# Design review: an antibody Fv against a DUF4440 domain-containing protein

The target is a bacterial DUF4440 domain-containing protein: MENNKEVQILEAEELLCKAMLESDTISLDKLLSSNLIFTNHLGQILGKKDDLEAHKSGLLRISHISVEDQQIKLQQDTAVIFAKVTINGNYDGNPANGTFRFTRVWQNTEGNHWEVIAAHSSLMTV

The starting Fv, with its heavy and light chains each numbered sequentially: VH: QVQLVQSGAEVKKPGASVKVSCKAFGYINITSYMHWVRQAPGQGLEWVGWIYLKNGDTNYAQKFQGRVTMTRDTSISTAYMELSRLRSDDTAVYYCARSYYASSPFYIWGQGTMVTVSS VL: DIQMTQSPSSVSASVGDRVTIACRASESIGDELNWYQQRPGKAPQLLIYAADTLRSGVPSRFSGSGSGTDFTLTINSLQPEDFATYYCQQTYEPPLTFGGGTKLEIK

The predicted pose of the binder on its target:
């Protein structure tokens, strides 16, 4: 039972990464909460609309995502994901490559659908 | 969908070895497992073994122990399966597949690699 | 090793029919039983894991049940795309063995 929810969250994480790689705003719209608060590595606070517009406009393009050191803390209908994530991509025509420590919070909604409600990233020095 | 792309078909003689590759494109989670599964023509699925991508630890089905070697190169997101001392009954399609844990379902599969062993 | 026995080995059915496929483990595997669909010439695709949990995107006409040693896959109201071979698999302990398969054919 706990194993089933962990598999669901791991699959949701992969679907999110796939949507980011493809700039699939339809899938991102389903995976991100309208109340999303994302604090990026620059200390800026962003929402769902900011993320969708970056993909839709072509401003953000991600070409590779590598995940390691992934850990899950599961409490009933909330899951907290911790991971070391290496991203290759482009933002506004400039290389946007980096390795980040991510914390992402998923909330299970009606019908066993998971949405991201909060995220925080820190830039990792090598 | 994240893809696993395998190397092309191989024709081998008995006694030879074959090495099949499986590359992940776009996304990889190196804290996960790559499995190899084979399917002889008209037959069912047979698990060959796994490799843990992070550290390279392996577990092989007893039937293949001593003939199979699984490796990976995480820098190019690629896993390999080498089968030695080939026999005609090794003729099969060889699939790679990923799981999050050793004891979890295989959620993404490669397209398969046909290996034909004939005299 | 844990042996997985599927029955029947083949089924002829019509669109709209209900089909049940059985899978028996030689010893208890809890709920660590997966179901895969394989269309001719294609790789298997995960349908159900942990005995009864549908993978995201799998139609609700598919369902799984069972625990311990006896498991079933049920397909309600068959569609043309459901004619394929179905495999069960245990992931309780290595070797991660598959059942022999059940070929579902158009009647």
């Amino acid at each position: 039972m706990e194993n089933n929810k962990e598999v669901q969250i791991l699959e949701a994480e992969e679907l999110l990464c796939k949507a980011m790689l493809e700039s699939d705003t339809i899938s991102l719209d389903k995976l991100l909460s309208s109340n999303l608060i994302f604090t990026n590595h620059l200390g800026q606070i962003l929402g769902k609309k900011d993320d969708l517009e970056a993909h839709k406009s072509g401003l953000l393009r991600i070409s590779h995502i590598s995940v390691e050191d992934q850990q899950i803390k599961l409490q009933q209908d909330t899951a907290v994901i911790f991971a070391k994530v290496t991203i290759n991509g482009n933002y506004d025509g400039n290389p946007a490559n980096g390795t980040f420590r991510f914390t992402r919070v998923w909330q299970n909604t009606e019908g066993n659908h998971w949405e991201v409600i909060a995220a925080h990233s820190s830039l990792m020095t090598v | 969908q994240v893809q696993l792309v395998q190397s092309g078909a191989e024709v081998k003689k008995p006694g030879a070895s074959v090495k099949v590759s499986c590359k992940a494109f776009g996304y990889i989670n190196i804290t996960s497992y790559m499995h190899w599964v084979r399917q002889a023509p008209g037959q069912g699925l047979e698990w060959v073994g796994w490799i843990y991508l992070k550290n390279g630890d392996t577990n092989y089905a007893q039937k293949f122990q001593g003939r199979v070697t699984m490796t990976r190169d995480t820098s190019i997101s690629t896993a390999y399966m080498e089968l030695s001392r080939l026999r005609s009954d090794d003729t099969a399609v060889y699939y790679c597949a990923r799981s999050y844990y050793a004891s979890s379902p295989f959620y993404i599969w490669g397209q398969g690699t046909m290996v034909t062993v004939s005299s | 090793d844990i042996q997985m026995t599927q029955s029947p080995s083949s089924v002829s059915a019509s669109v709209g029919d209900r089909v049940t496929i059985a899978c028996r483990a030689s010893e208890s595997i809890g709920d660590e039983l997966n179901w895969y669909q394989q269309r001719p010439g294609k790789a298997p695709q995960l349908l159900i894991y942990a005995a009864d949990t549908l993978r995201s995107g799998v139609p609700s006409r598919f369902s799984g049940s069972g625990s311990g040693t006896d498991f079933t896959l049920t397909i309600n109201s068959l569609q043309p795309e459901d004619f394929a071979t179905y495999y069960c698999q245990q992931t309780y302990e290595p070797p991660l063995t598959f059942g022999g398969g059940t070929k579902l054919e158009i009647k």

All structures and binding effects described here come from computation, not from measurement.

## 1. Heavy p.Asn29Ser + p.Ser32Asp + p.Tyr100Arg + light p.Arg55Gln

These edits reduce predicted binding relative to the starting Fv, which remains the running best. In the start, heavy Asn29 rests against target Val67 and hydrogen-bonds to Gln70. Heavy Tyr100 lies on target Leu10 and hydrogen-bonds to its backbone and to Glu14, while light Arg55 forms a salt bridge with target Glu11. Only heavy Ser32 has no steady partner. The variant cannot be placed reliably on the target, so its contacts are unknown, and no single edit can be blamed.

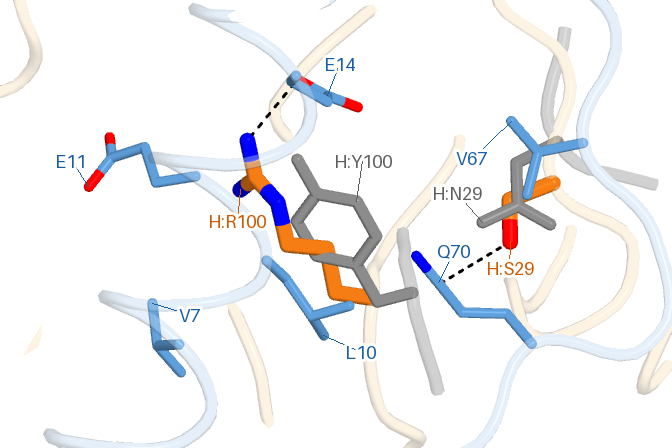
Heavy p.Tyr100Arg + p.Asn29Ser, with old side chains in gray, new ones in orange, and target residues including Leu10, Glu14, Val67 and Gln70 in blue. The close-ups each come from a single predicted structure, whose polar contacts are dashed; the text follows the consensus of the predictions, so the two can differ.

## 2. Heavy p.Gly26Glu + p.Tyr27Thr + p.Tyr107Trp + light p.Asp31Gln

Predicted affinity falls with this combination, and the start is kept. Before the edits, heavy Gly26 makes backbone hydrogen bonds with target His64 and Ile65, and heavy Tyr27 spans a target helix and strand at Glu14, Cys17, Ile65 and Val67. Heavy Tyr107 touches and hydrogen-bonds to target Glu14, whereas light Asp31 only grazes target Met1. No dependable binding mode emerges for the variant. Losing the heavy Tyr27 ring is one plausible cause.

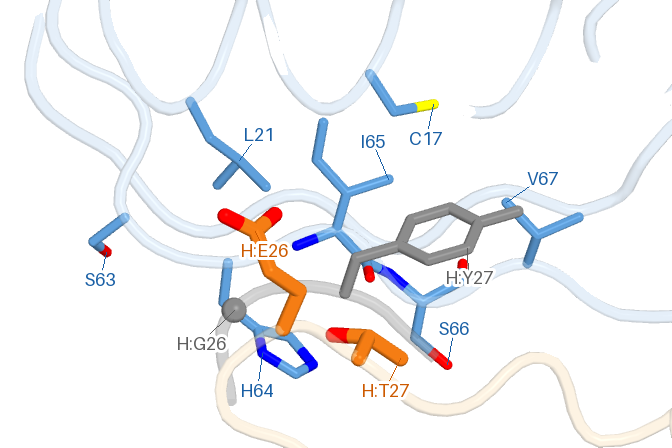
Heavy p.Tyr27Thr + p.Gly26Glu, overlaid on the earlier design's pose, near target Cys17, Leu21, His64 and Ile65.

## 3. Heavy p.Asn29Ser + p.Ile30Lys + p.Lys54Ser + p.Tyr107Asn

This set is computed to be unfavorable and is not carried forward. In the running best, heavy Ile30 pairs its backbone with target Val67 and leans on Glu68, and heavy Lys54 in CDR-H2 forms a salt bridge with target Asp69. Serine cannot supply that charge, and the shorter side chains at heavy 29 and 107 may fail to reach target Gln70 and Glu14. This remains inference, because the variant's placement is uncertain.

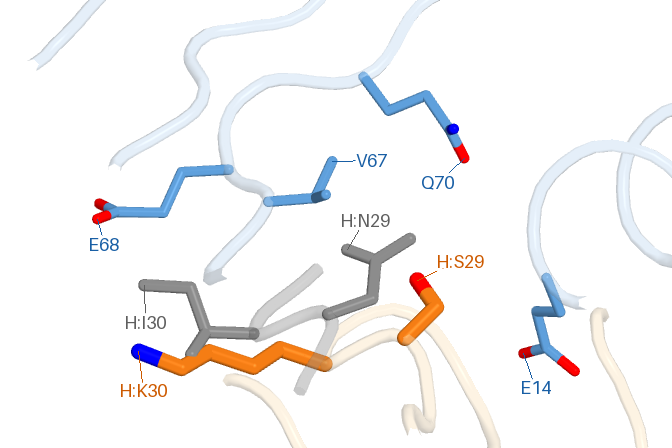
Heavy p.Asn29Ser + p.Ile30Lys beside target Glu14, Val67, Glu68 and Gln70.

## 4. Heavy p.Tyr27Thr

On its own, heavy p.Tyr27Thr is predicted to diminish binding, so the start stays in place. The tyrosine in CDR-H1 covers target Glu14, Cys17, Ile65 and Val67, and with threonine the model finds no convincing complex. A small, branched side chain probably cannot fill the space between helix and strand. This edit may therefore account for some of the loss in design 2.

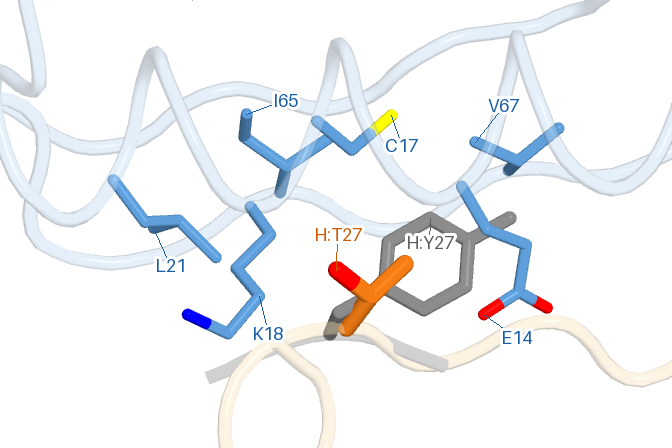
Heavy p.Tyr27Thr among target Glu14, Cys17, Ile65 and Val67.

## 5. Heavy p.Gly26Gln

Predicted binding is improved by heavy p.Gly26Gln, and this design becomes the running best. Glutamine keeps the backbone hydrogen bonds that glycine makes with target His64 and Ile65, and adds packing against Leu21. Its methylene groups likely cover a nonpolar patch that glycine, having no side chain, leaves open.

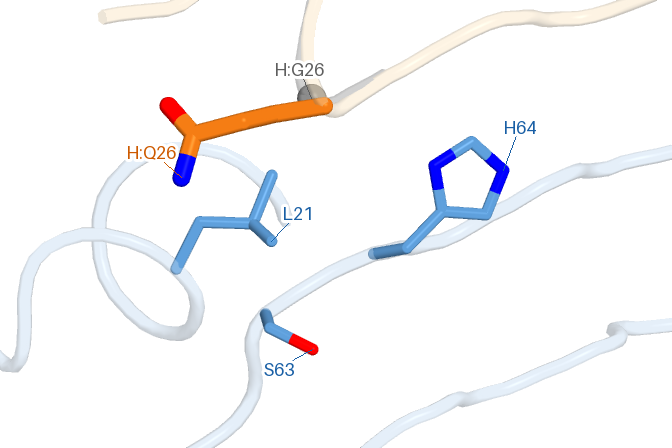
Heavy p.Gly26Gln next to target Leu21, Ser63 and His64.

## 6. Heavy p.Gln26Ser + p.Tyr27Trp + p.Asn29Ile + p.Tyr107Asn

Together these edits make predicted binding far weaker, and design 5 stays the running best. Each edited position trades firm contacts for glancing ones. Heavy Ser26 and Trp27 only brush the target strand around Ile65, heavy Ile29 lacks the hydrogen bond to target Gln70, and heavy Asn107 lacks the one to target Glu14.

The unedited heavy Ile28 also loses its backbone pairing with target Ile65 and its contact with Ser66, and heavy Val2 leaves target Lys18. New packing by heavy Ile28, Tyr100 and Tyr101 does not compensate. The pattern suggests that CDR-H1 shifts against the strand, though the responsible edit is not isolated.

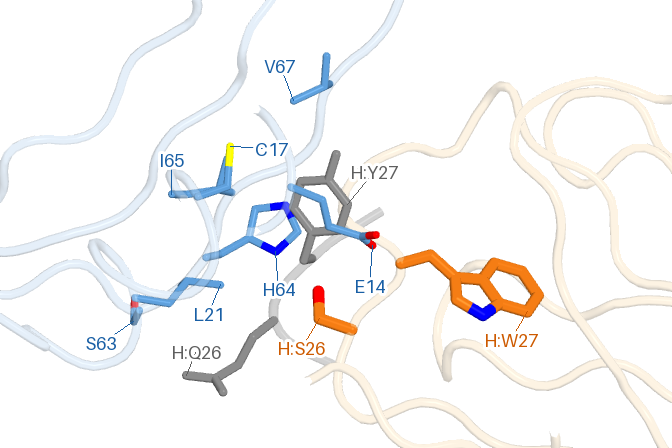
Heavy p.Tyr27Trp + p.Gln26Ser with target Cys17, Leu21, His64, Ile65 and Val67.

## 7. Heavy p.Thr31Tyr + p.Lys54Ala + p.Arg98His + p.Tyr100Met

Predicted affinity falls sharply, and none of these edits is kept. In design 5, heavy Lys54 and Arg98 form salt bridges with target Asp69 and Glu14, respectively. Heavy Tyr100 engages target Leu10 and Glu14, and heavy Thr31 skims target Val67 through Gln70. The variant has no trustworthy modelled pose. Alanine is uncharged, histidine is mostly neutral and methionine has no hydroxyl, so poorer pairing with the target's acidic residues is a reasonable explanation.

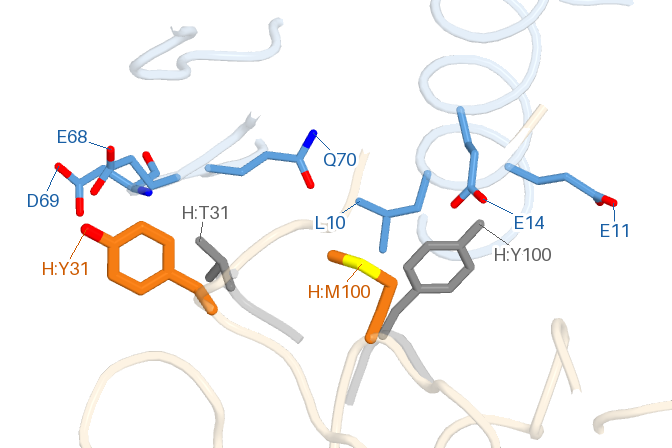
Heavy p.Tyr100Met + p.Thr31Tyr, overlaid on the earlier design's pose, near target Leu10, Glu14, Asp69 and Gln70.

## 8. Light p.Arg55Lys

With light p.Arg55Lys, predicted binding is essentially unchanged, and design 5 is retained. The arginine in CDR-L2 forms a salt bridge with target Glu11, while lysine makes only marginal contact there. Either that bridge contributes little in this setting, or a nearby positive charge is enough.

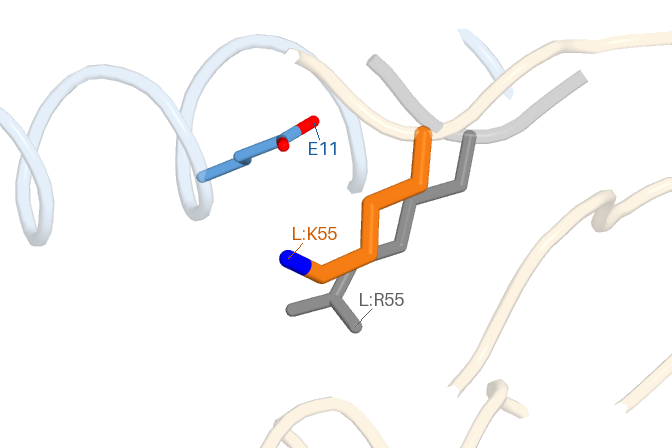
Light p.Arg55Lys facing target Glu11.

## 9. Heavy p.Tyr107His

Histidine at heavy 107 is predicted to boost binding greatly, giving a new running best. This CDR-H3 residue keeps the tyrosine's hydrogen bond to target Glu14 but no longer packs against it. Elsewhere, heavy Tyr101 gains packing on target Glu6. The smaller ring may let the loop settle better, although these modest contact changes do not explain so large a gain.

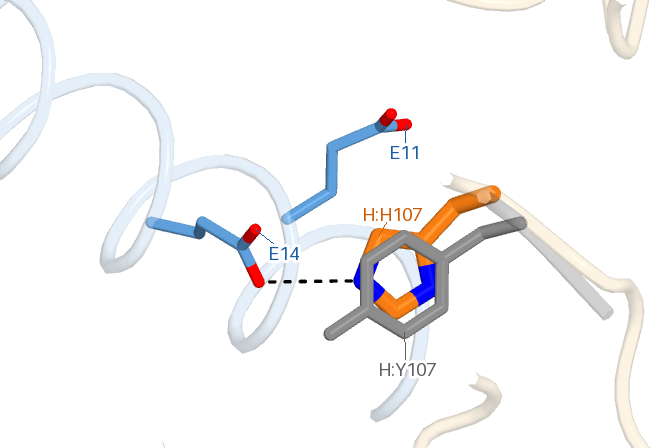
Heavy p.Tyr107His beside target Glu11 and Glu14.

## 10. Light p.Glu32Arg

This charge reversal in CDR-L1 reduces predicted binding, leaving design 9 as the running best. Light Glu32 has no lasting target contact, whereas arginine lies against target Met1 and forms a salt bridge with Glu2. Heavy Tyr101 and Ser103 also pick up target Glu2, and heavy Gln1 gains a hydrogen bond to target Glu22. However, heavy Tyr101 gives up its packing on target Glu6. The added contacts do not explain the loss; possibly a mobile chain end is a poorer anchor than the helix.

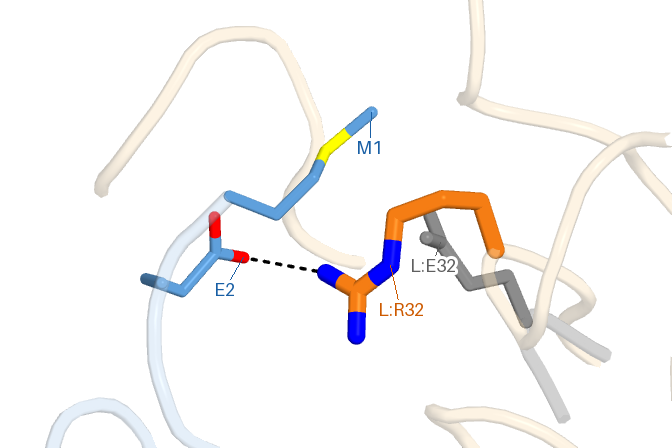
Light p.Glu32Arg near target Met1 and Glu2.

## 11. Heavy p.Tyr100Arg

Made alone, heavy p.Tyr100Arg is computed to be strongly unfavorable, and it is dropped. The tyrosine sits against target Leu10 and Glu11 and hydrogen-bonds to the Leu10 backbone and to Glu14. Arginine still touches target Leu10 but bonds to Gln70 instead, while heavy His107 gains packing on target Glu14. Although the helix is acidic, a positive charge apparently cannot replace the fit of the ring and its hydroxyl.

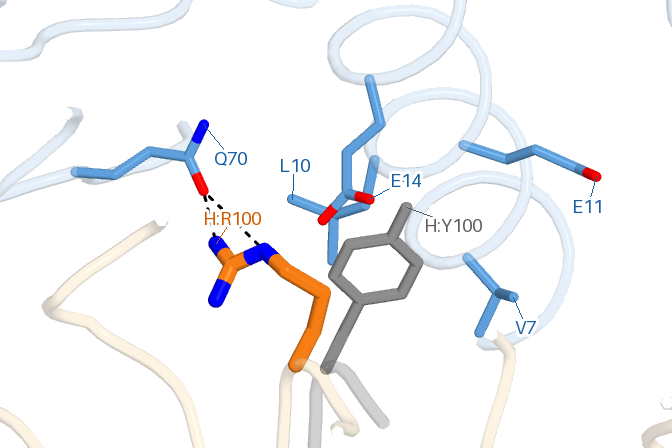
Heavy p.Tyr100Arg among target Leu10, Glu11, Glu14 and Gln70.

## 12. Heavy p.Ile30Leu + p.His107Met + light p.Arg55Lys + p.Ser56Tyr

Predicted affinity rises over design 9, and all four edits pass into the running best. Heavy Leu30 preserves isoleucine's backbone pairing with target Val67 and its packing on Glu68. Heavy Met107 exchanges the hydrogen bond to target Glu14 for packing on Glu11. Light Lys55 keeps the salt bridge to target Glu11, without arginine's packing.

Where light Ser56 hardly reaches the target, tyrosine makes a backbone hydrogen bond with target Glu11 and rests on Leu15. Broader coverage of this helix may drive the gain, but the credit cannot be divided among the edits.

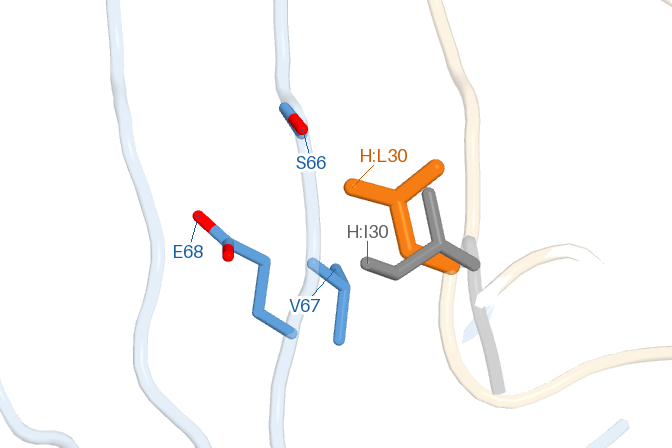
Heavy p.Ile30Leu along target Ser66, Val67 and Glu68.

## 13. Heavy p.Gln26Gly

Returning heavy 26 to glycine gives weaker predicted binding than design 12, so glutamine stays. Glycine keeps the backbone pairing with target Ile65 and regains a hydrogen bond to His64, but the packing on target Leu21 disappears. This mirrors design 5 and supports the inference that covering Leu21 is useful.

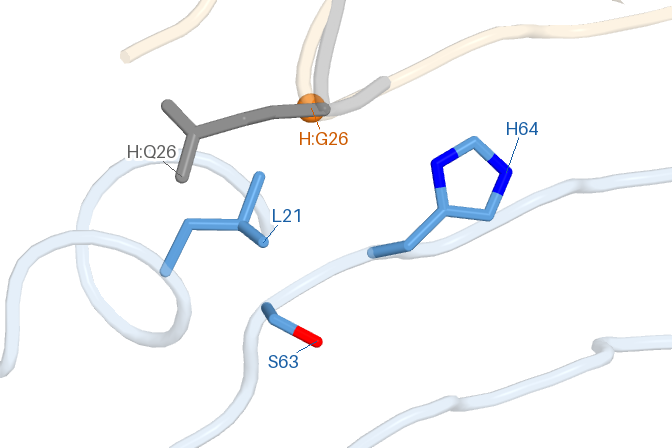
Heavy p.Gln26Gly next to target Leu21, Ser63 and His64.

## 14. Heavy p.Asn29Trp

Predicted binding is greatly reduced by heavy p.Asn29Trp, and the edit is not kept. Like asparagine, tryptophan touches target Val67 and hydrogen-bonds to Gln70, and it adds packing on Leu10, Glu13 and Gln70. Heavy Tyr27, Ile28 and Thr31 gain packing too. However, heavy Thr31 loses its hydrogen bonds to the backbone of target Asp69 and Gln70, and heavy Val2 loses target Lys18. The bulky ring probably displaces the loop at a cost that the extra packing cannot repay.

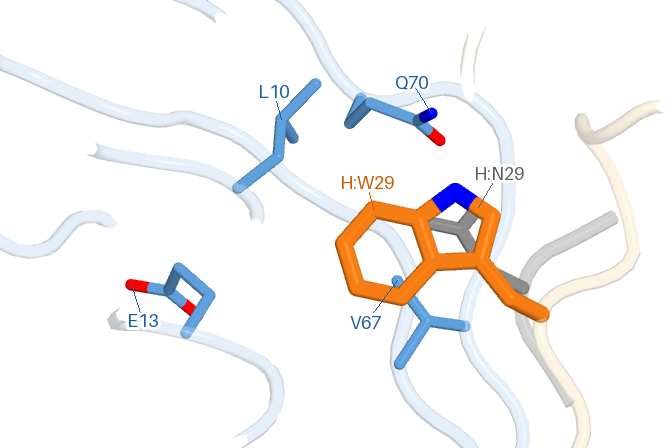
Heavy p.Asn29Trp among target Leu10, Glu13, Val67 and Gln70.

## The best design and what the target favors

Design 12 is the best overall, with a confidently modelled interface and far stronger predicted binding than the start. It differs from the start by heavy p.Gly26Gln + p.Ile30Leu + p.Tyr107Met + light p.Arg55Lys + p.Ser56Tyr.

Its sequence is: VH: QVQLVQSGAEVKKPGASVKVSCKAFQYINLTSYMHWVRQAPGQGLEWVGWIYLKNGDTNYAQKFQGRVTMTRDTSISTAYMELSRLRSDDTAVYYCARSYYASSPFMIWGQGTMVTVSS VL: DIQMTQSPSSVSASVGDRVTIACRASESIGDELNWYQQRPGKAPQLLIYAADTLKYGVPSRFSGSGSGTDFTLTINSLQPEDFATYYCQQTYEPPLTFGGGTKLEIK

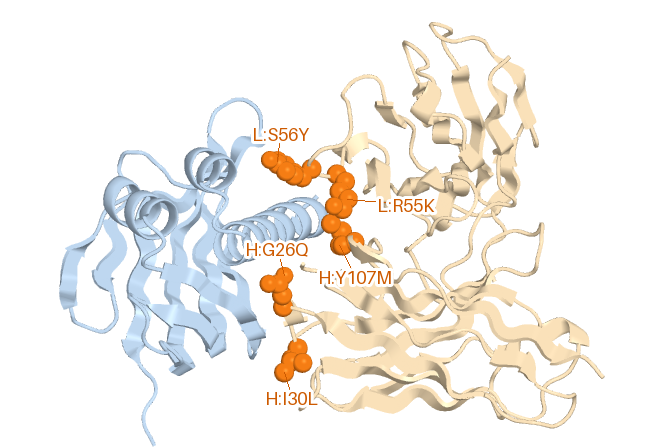
The whole final complex, with the target in pale blue, the binder in pale orange and side chains that differ from the start as orange spheres.

Along the target strand, the predictions favor backbone pairing of heavy 26, 28 and 30 with target Ile65 and Val67. Around that pairing, they favor glutamine at heavy 26 to reach target Leu21, tyrosine at heavy 27 to span helix and strand, and a compact asparagine at heavy 29 facing target Gln70. Heavy Thr31 and the positively charged heavy Lys54 hold the target loop at Asp69.

On the target helix, the predictions strongly favor tyrosine over arginine at heavy 100. Heavy Tyr101 covers target Glu6, Val7 and Leu10, with light Tyr49, Ala50 and Thr53 engaging the start of the helix. Positive charges at heavy 98 and light 55 meet target Glu14 and Glu11. Heavy 107 does better with histidine than tyrosine, while methionine there and tyrosine at light 56 are supported only as part of a combination.

The predictions argue against shrinking heavy 26 or 27, putting a bulky ring at heavy 29, or introducing arginine at heavy 100 or light 32 simply because the target is acidic. Added contacts appear to help most when the strand pairing and the tyrosines on the helix stay in place.